# Side-chain swaps in a minibinder for methyltransferase H

The starting design is an 86-residue minibinder, modelled with its first helix and fourth strand against ribosomal RNA large subunit methyltransferase H from Candidatus Kaiserbacteria.

Target: MQLHFMFGGGRFDADAAALGSDYEKRLARTEKVTIQLITSKEKDAVRRRDDESAKMLKAISDDDFVIVFDERGMRYTSEKFAQILSRAEANSMRVICIVGGAYGINDAVRSRANVLIAFGDMIFPHDLARIMVLEQAYRARSIASGSKYHHAG

Starting design: RKLILDVRVRDDAGRERELRLYVLIEPGEDGEFFVTVAADADLDDAELRQARRHARDAAKRALGDEVNALFIDVDENATGAELFAR

Here is the predicted structure of the unmutated complex.
């Protein structure tokens, strides 16, 4: 199975990039992992959001299982997210995790999503949200493998 | 919920045909829905992708705001009748 991450917006800042790279390397030990940064030159918030969303949709195949991290989604435990990833693996050869840029994603991306997930009621900057998605994907693999990284509560 | 769709698909060789898709939608927990699709025909890879897309779009249209997680499987071994008997 291939795990693909589509992150809206520009590059990570330097400190966030180091932490993100650490989780990416951990994931890559057991599966093919790729990260795609989706950017736009539009300066208007709505136009930038829509341009980024359109680029994401263009890169998605009908066979992809798409997980979108968005405030309108359900809040899941790490154990439930691990179940979702396991089911996605059975459903598709490529699983895509999407995190929007500063202005989010639009309704076309939400409509394409197989699963919509929220981290909770708090607001996080998108660099941190990207790291959280990478960490939770690694945690989900640890749960599936029985690794001690995750301690069930 | 059971849906029947008549859709036009294009196979790997570029030939078009009309397919009848039998779509069974079963609820799970917390906005989860499981969609199983049967077509009384052998499908190639291009046709399978299109069947999955059509079923996804139809299921989302039918479920509206109820759906938060949608899992889609094309059962190549079931007839529409077998699927709808479940």
């Amino acid at each position: 199975m291939q795990l693909h991450f589509m992150f809206g917006g520009g590059r990570f800042d330097a400190d966030a990039a180091a932490l993100g790279s650490d989780y990416e390397k951990r994931l890559a030990r057991t599966e093919k992992v790729t990260i795609q940064l989706i950017t736009s030159k539009e300066k208007d918030a709505v136009r930038r959001r829509d341009d980024e969303s359109a680029k994401m949709l263009k890169a998605i195949s009908d066979d992809d299982f798409v997980i979108v991290f968005d405030e309108r989604g359900m809040r899941y435990t790490s154990e439930k997210f691990a179940q979702i990833l396991s089911r996605a693996e059975a459903n598709s050869m490529r699983v895509i995790c999407i995190v929007g840029g500063a202005y989010g994603i639009n309704d076309a991306v939400r409509s394409r999503a197989n699963v919509l997930i929220a981290f909770g009621d708090m607001i996080f900057p998108h660099d941190l949200a990207r790291i959280m998605v990478l960490e939770q994907a690694y945690r989900a693999r640890s749960i599936a493998s029985g690794s001690k990284y995750h301690h069930a509560g | 919920r059971k849906l029947i769709l008549d859709v036009r698909v294009r196979d790997d060789a570029g030939r078009e045909r009309e397919l009848r898709l039998y779509v069974l939608i079963e609820p799970g927990e917390d906005g989860e829905f499981f969609v199983t699709v049967a077509a009384d025909a052998d499908l190639d890879d291009a046709e399978l992708r299109q069947a999955r897309r059509h079923a996804r779009d139809a299921a989302k249209r039918a479920l509206g705001d109820e759906v938060n997680a949608l899992f889609i499987d094309v059962d190549e071994n079931a007839t529409g009748a077998e699927l709808f008997a479940r």

The helix brings basic side chains to the target's Asp62, Asp63 and Arg110–Ala113, while the strand and its preceding loop make backbone hydrogen bonds with the target's Asn114 and Leu116. Every structure and binding effect here comes from computation, not experiment. Each mutant carries swaps in the binder and is compared with the parent sequence, the best design so far.

## Arg56→Glu

Problem: Is the Arg56→Glu mutant predicted to bind more strongly than the parent sequence, or more weakly?

Solution: Far more weakly. Helix residue Arg56 packs against the target's Arg112 despite their like charges. Glutamate might seem a better partner, yet the mutant finds no reliable placement, perhaps because the target's Asp62 is also nearby.

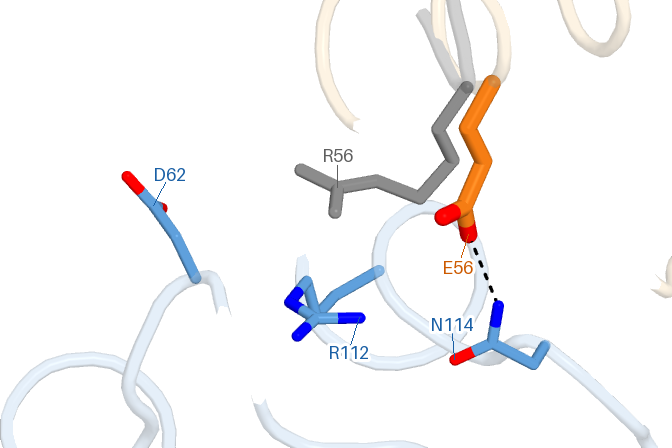
Arg56→Glu near the target's Asp62, Arg112 and Asn114, with the old side chain gray, the new orange and target residues blue. Only one of the repeated predictions is pictured each time, with dashes for its possible hydrogen bonds; the text goes by what most predictions agree on, which may be fewer bonds.

## Asp30→Leu

Problem: Say we introduce Asp30→Leu. Is a gain, a loss or no real change in binding expected?

Solution: A large loss. Loop residue Asp30 rests on the target's Met74. Leucine could suit methionine, but its docking is uncertain; the loop may need aspartate's shape or charge.

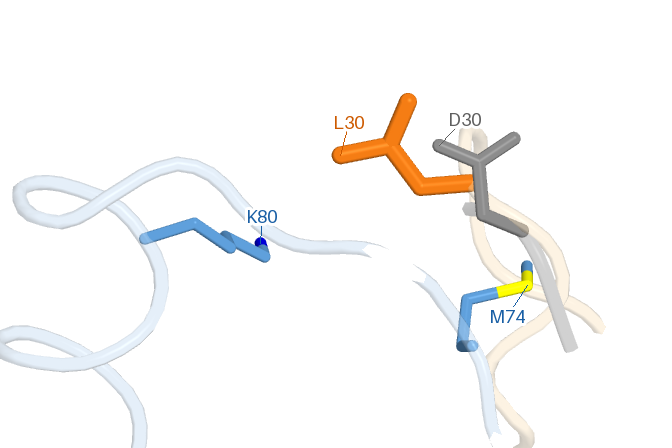
Asp30→Leu beside the target's Met74 and Lys80.

## Leu70→Tyr

Problem: How does Leu70→Tyr alter predicted recognition of the target?

Solution: Recognition worsens. Strand residue Leu70 bonds through its backbone to the target's Asn114. Tyrosine keeps the backbone pairing, packs on Asn114 and bonds to the target's Ala113 backbone. However, the binder's Asp30 leaves the target's Met74, and its Lys60 loses the target's Arg110, suggesting the ring shifts the fit.

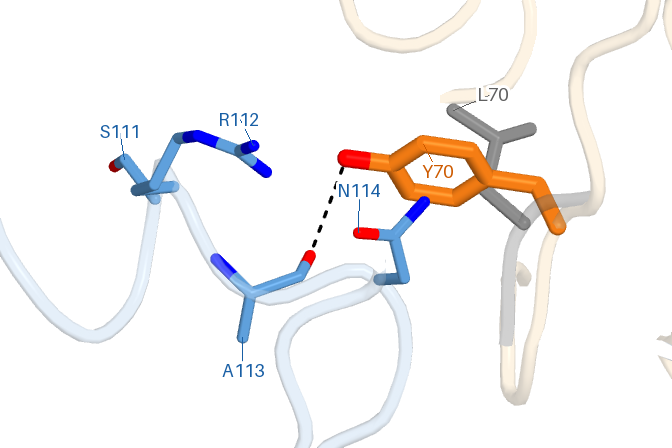
Leu70→Tyr beside the target's Ser111 to Asn114.

## Arg53→His

Problem: Does the model suggest that Arg53→His favours binding or disfavours it?

Solution: It disfavours it. Helix residue Arg53 packs and forms a salt bridge with the target's Asp62. Shorter and mostly neutral, histidine probably cannot replace that bridge, and the mutant's position is unresolved.

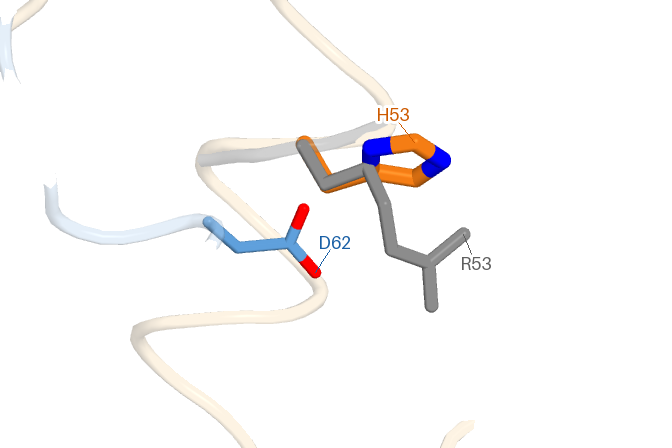
Arg53→His facing the target's Asp62.

## Arg49→Glu and Arg52→Tyr

Problem: Do Arg49→Glu and Arg52→Tyr together reduce predicted affinity?

Solution: Yes, sharply. Both helix arginines form salt bridges with the target's Asp63, and no dependable complex emerges without them. Acid facing acid may contribute, but the swaps cannot be judged separately.

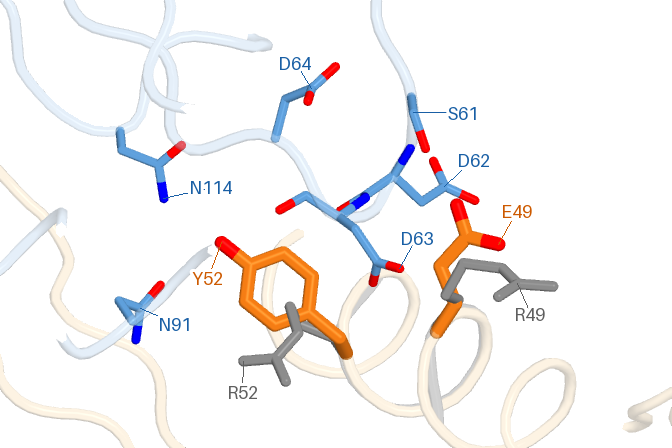
Arg49→Glu and Arg52→Tyr laid onto the parent's pose near the target's Asp62, Asp63 and Asp64.

## Arg56→Tyr and Lys60→Glu

Problem: With Arg56→Tyr and Lys60→Glu, is the modelled binder stronger or weaker?

Solution: Much weaker. Lys60, on the helix, donates hydrogen bonds to the backbone of the target's Arg110, Ser111 and Ala113, which glutamate cannot do. The binder's Arg56 goes too, so either swap could underlie the uncertain docking.

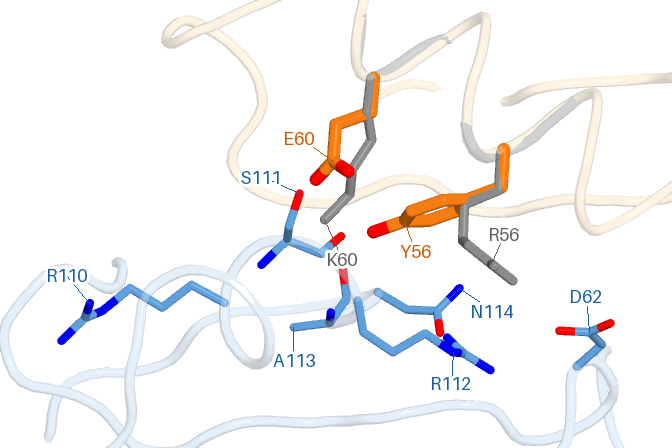
Arg56→Tyr and Lys60→Glu laid onto the parent's pose near the target's Asp62 and Arg110 to Asn114.

## Arg56→Asn

Problem: Suppose we make Arg56→Asn. Should computed binding rise, fall or hold?

Solution: It falls steeply. Asparagine removes the like-charge pairing with the target's Arg112, yet yields no trustworthy placement. Since neutral and acidic replacements both fare badly, arginine's reach or positive charge probably matters.

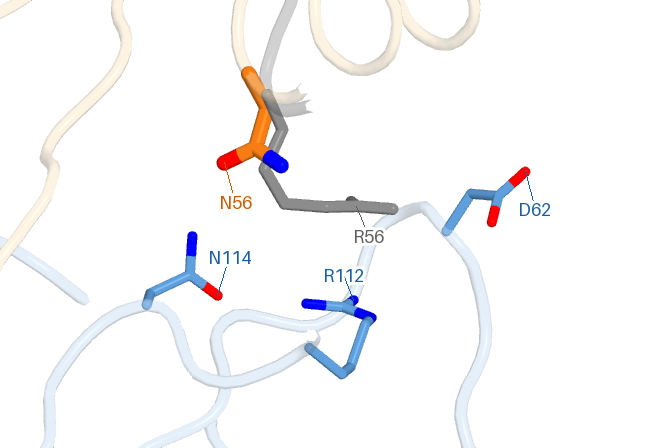
Arg56→Asn near the target's Asp62, Arg112 and Asn114.

## Glu32→Arg

Problem: What does Glu32→Arg do to modelled recognition?

Solution: It worsens greatly. Glu32, on the third strand, forms salt bridges with the target's Lys80 and Arg87. Reversing its charge likely turns attraction into repulsion, and the binder has no settled position.

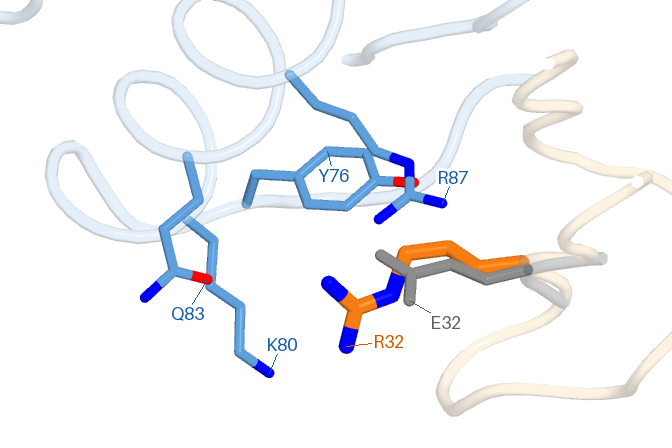
Glu32→Arg near the target's Tyr76, Lys80 and Arg87.

## Leu70→Ser

Problem: Is Leu70→Ser predicted to help binding or hinder it?

Solution: It hinders it badly. Serine could make the same backbone bonds to the target's Asn114, so contacts do not explain the unreliable docking. Leucine's side chain may hold the binder's strand in place.

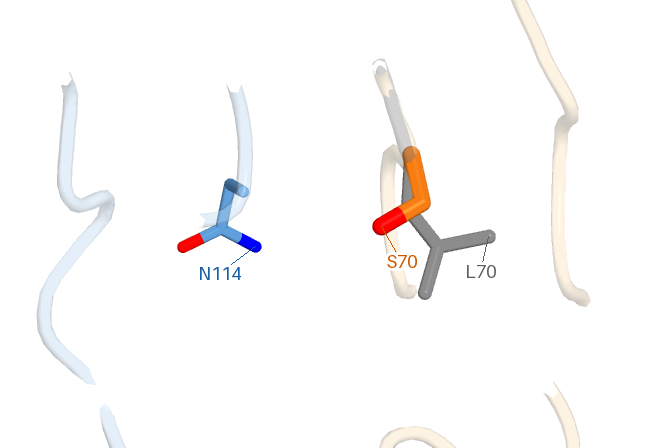
Leu70→Ser beside the target's Asn114.

## Arg52→Ile

Problem: Does Arg52→Ile lower the expected affinity?

Solution: No, affinity seems to increase. Isoleucine trades a salt bridge with the target's Asp63 for packing against it. The binder's Arg56 gains a bond to the target's Asp62 backbone, though hydrogen bonds to the target's Met74 and Asn91 disappear. The helix may sit better. This mutant becomes the parent sequence.

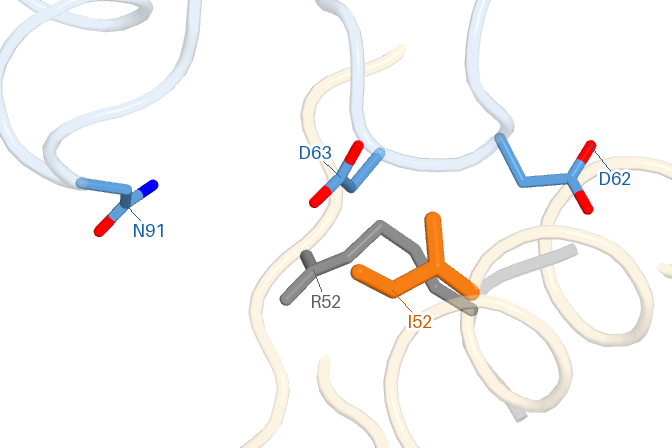
Arg52→Ile near the target's Asp62, Asp63 and Asn91.

## Asn68→Phe

Problem: Does Asn68→Phe make a stronger or a weaker predicted binder?

Solution: A stronger one. Loop residue Asn68 touches the target's Met74 and hydrogen-bonds to its Tyr76 and Leu116. Phenylalanine keeps only the backbone pairing among those bonds but packs across the target's Gly73 and Met74, which plausibly suit a nonpolar ring.

Elsewhere, the binder's Asp30 bonds to the target's Tyr76 and its Glu32 packs on the target's Lys80. The binder's Glu29 and Arg56 lose salt bridges, and its Ile52 leaves the target's Asp63. The swap is carried forward.

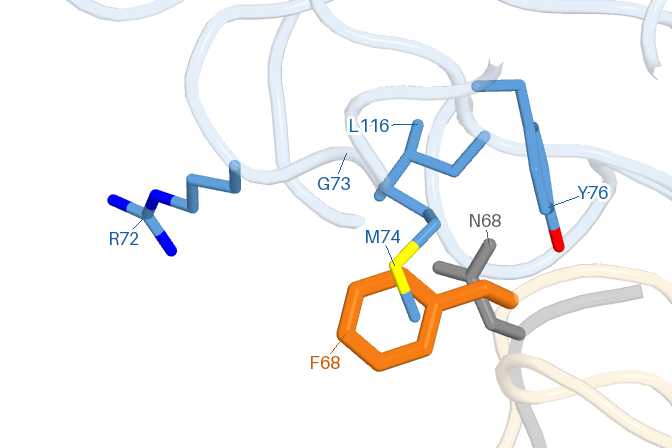
Asn68→Phe beside the target's Gly73, Met74, Tyr76 and Leu116.

## Glu32→Val

Problem: Say we introduce Glu32→Val. Gain, loss or no change in predicted binding?

Solution: A large loss. Glutamate packs and pairs with the target's Lys80, whereas valine only grazes the target's Lys80 and Tyr76. The binder's Arg56 regains its bridge to the target's Asp62, apparently without compensating. Both replacements of Glu32 point to a need for acid.

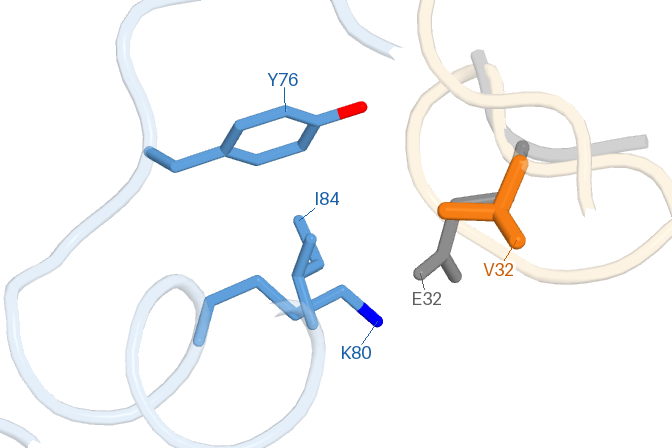
Glu32→Val near the target's Tyr76, Lys80 and Ile84.

## Ala59→Val

Problem: How does Ala59→Val affect computed recognition?

Solution: It is essentially unchanged. Neither side chain at this helix position keeps contact with the target, and the extra bulk seems tolerated. The parent sequence stays.

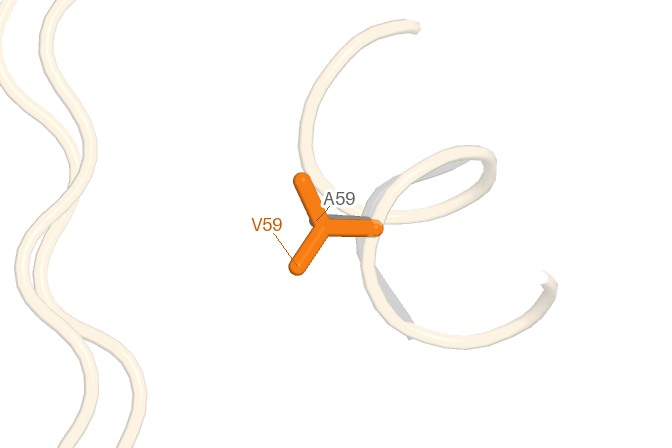
Ala59→Val, with no target residue close enough to draw.

## Phe71→Ser

Problem: Does Phe71→Ser favour or disfavour modelled binding?

Solution: It strongly disfavours it. Strand residue Phe71 packs against the target's Phe65, Ile84 and Arg87. Small, polar serine presumably leaves this largely hydrophobic patch uncovered, and no convincing complex forms.

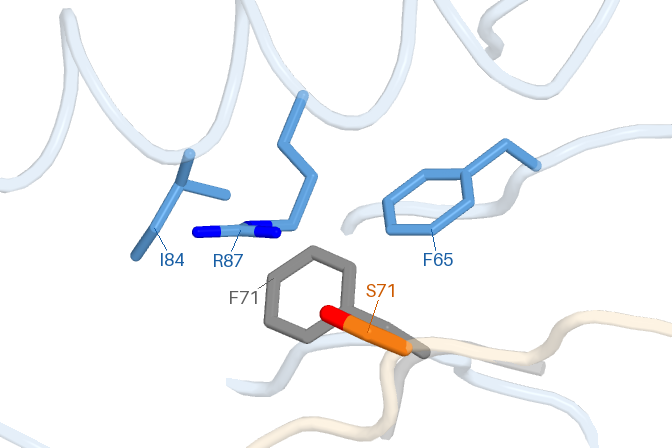
Phe71→Ser laid onto the parent's pose near the target's Phe65, Ile84 and Arg87.

## Leu70→Ser in the updated parent

Problem: With Ile52 and Phe68 present, does Leu70→Ser reduce predicted affinity?

Solution: Yes, greatly. Leucine still pairs with the target's Asn114 through its backbone alone, and serine again leaves the placement uncertain, consistent with a structural role for leucine.

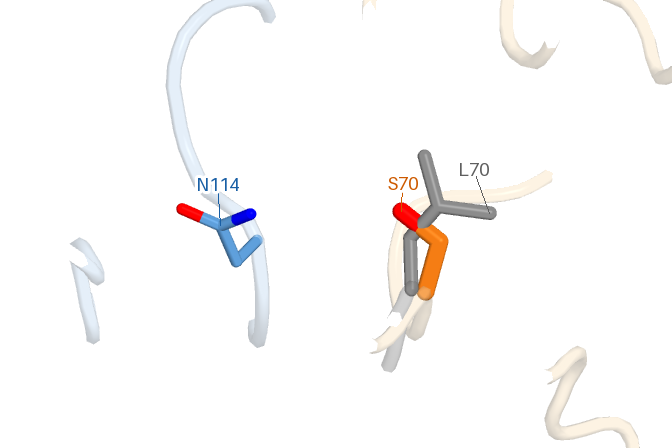
Leu70→Ser beside the target's Asn114.

## Asp30→Glu and Arg53→Asn

Problem: Is the mutant with Asp30→Glu and Arg53→Asn expected to bind more tightly or less?

Solution: Far less tightly. Position 30 exchanges its contacts with the target's Tyr76 for packing on the target's Met74. Asn53 still touches the target's Asp62, but a hydrogen bond replaces the salt bridge. The binder's Glu29 and Glu32 gain salt bridges, evidently not enough. Either swap could be responsible.

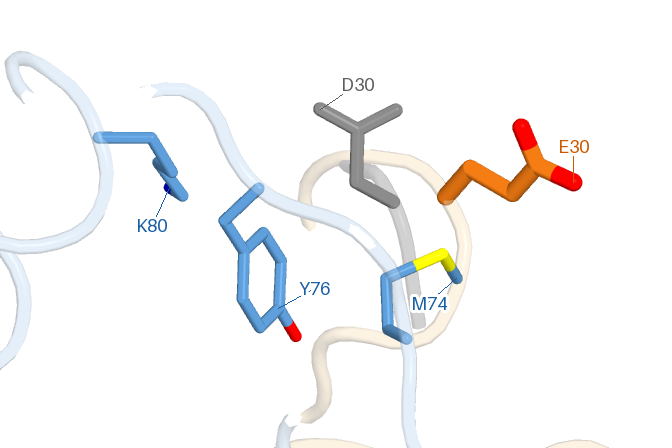
Asp30→Glu near the target's Met74, Tyr76 and Lys80.

## Asp57→Glu and Phe84→Leu

Problem: Suppose we combine Asp57→Glu and Phe84→Leu. Does computed binding gain, lose or hold?

Solution: It gains. These positions, in the binder's first and second helices, make no lasting target contact before or after. Contacts therefore cannot explain the result or apportion credit. Both swaps enter the parent sequence.

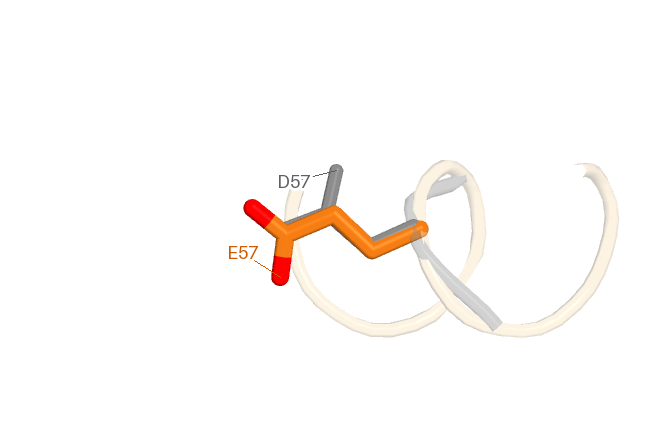
Asp57→Glu, with no target residue close enough to draw.

## Arg49→Asn

Problem: How does Arg49→Asn change predicted recognition?

Solution: It worsens. Both side chains pack on the target's Asp63, but the binder's Arg56 loses its bond to the target's Asp62 backbone. A long, positive side chain may help seat the helix on this acidic loop. The parent sequence keeps arginine.

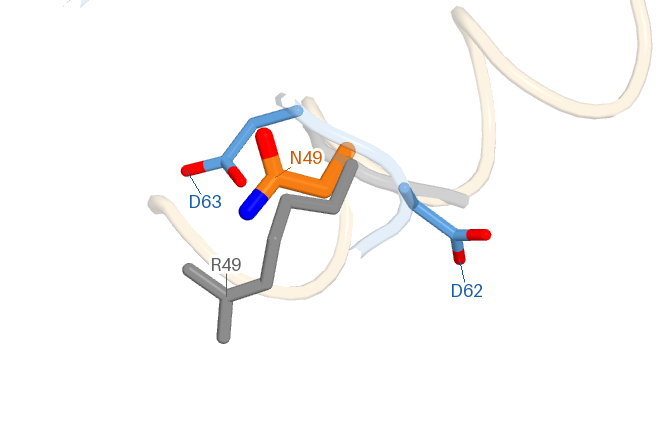
Arg49→Asn near the target's Asp62 and Asp63.

## What this target wants from a binder

The best design carries Arg52→Ile, Asp57→Glu, Asn68→Phe and Phe84→Leu. It has a confidently modelled interface and is predicted to bind far better than the start.

Final design: RKLILDVRVRDDAGRERELRLYVLIEPGEDGEFFVTVAADADLDDAELRQAIRHAREAAKRALGDEVFALFIDVDENATGAELLAR

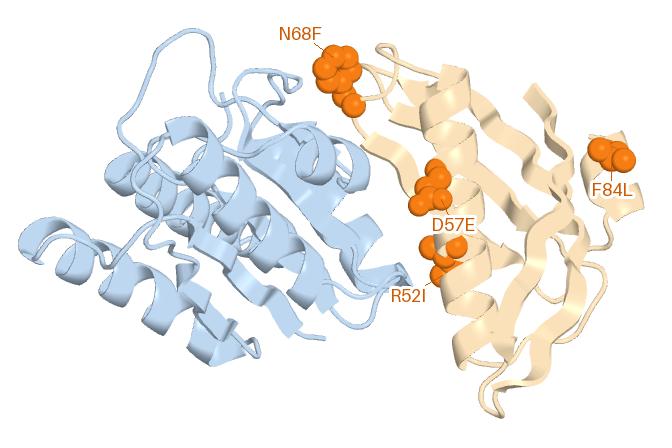
The final complex, with the target pale blue, the binder pale orange and side chains that differ from the start as orange spheres.

Along the binder's helix, the predictions favour arginines at 49, 53 and 56, facing the target's Asp62 and Asp63. Lys60 bonds to the target's backbone around Ser111, though it was never changed alone. At binder position 52, isoleucine is preferred to arginine.

They also favour aromatic rings at binder positions 68 and 71, covering the target's Gly73–Met74 and Phe65–Ile84–Arg87 patches. Leu70 suits the strand that pairs with the target's Asn114, while Glu32 supplies an acid for the target's Lys80 and Asp30 sits beside its Tyr76.

The predictions argue against shortening those three helix arginines, removing the charge at binder position 32, placing leucine at 30, shrinking Phe71, or replacing Leu70 with serine or tyrosine.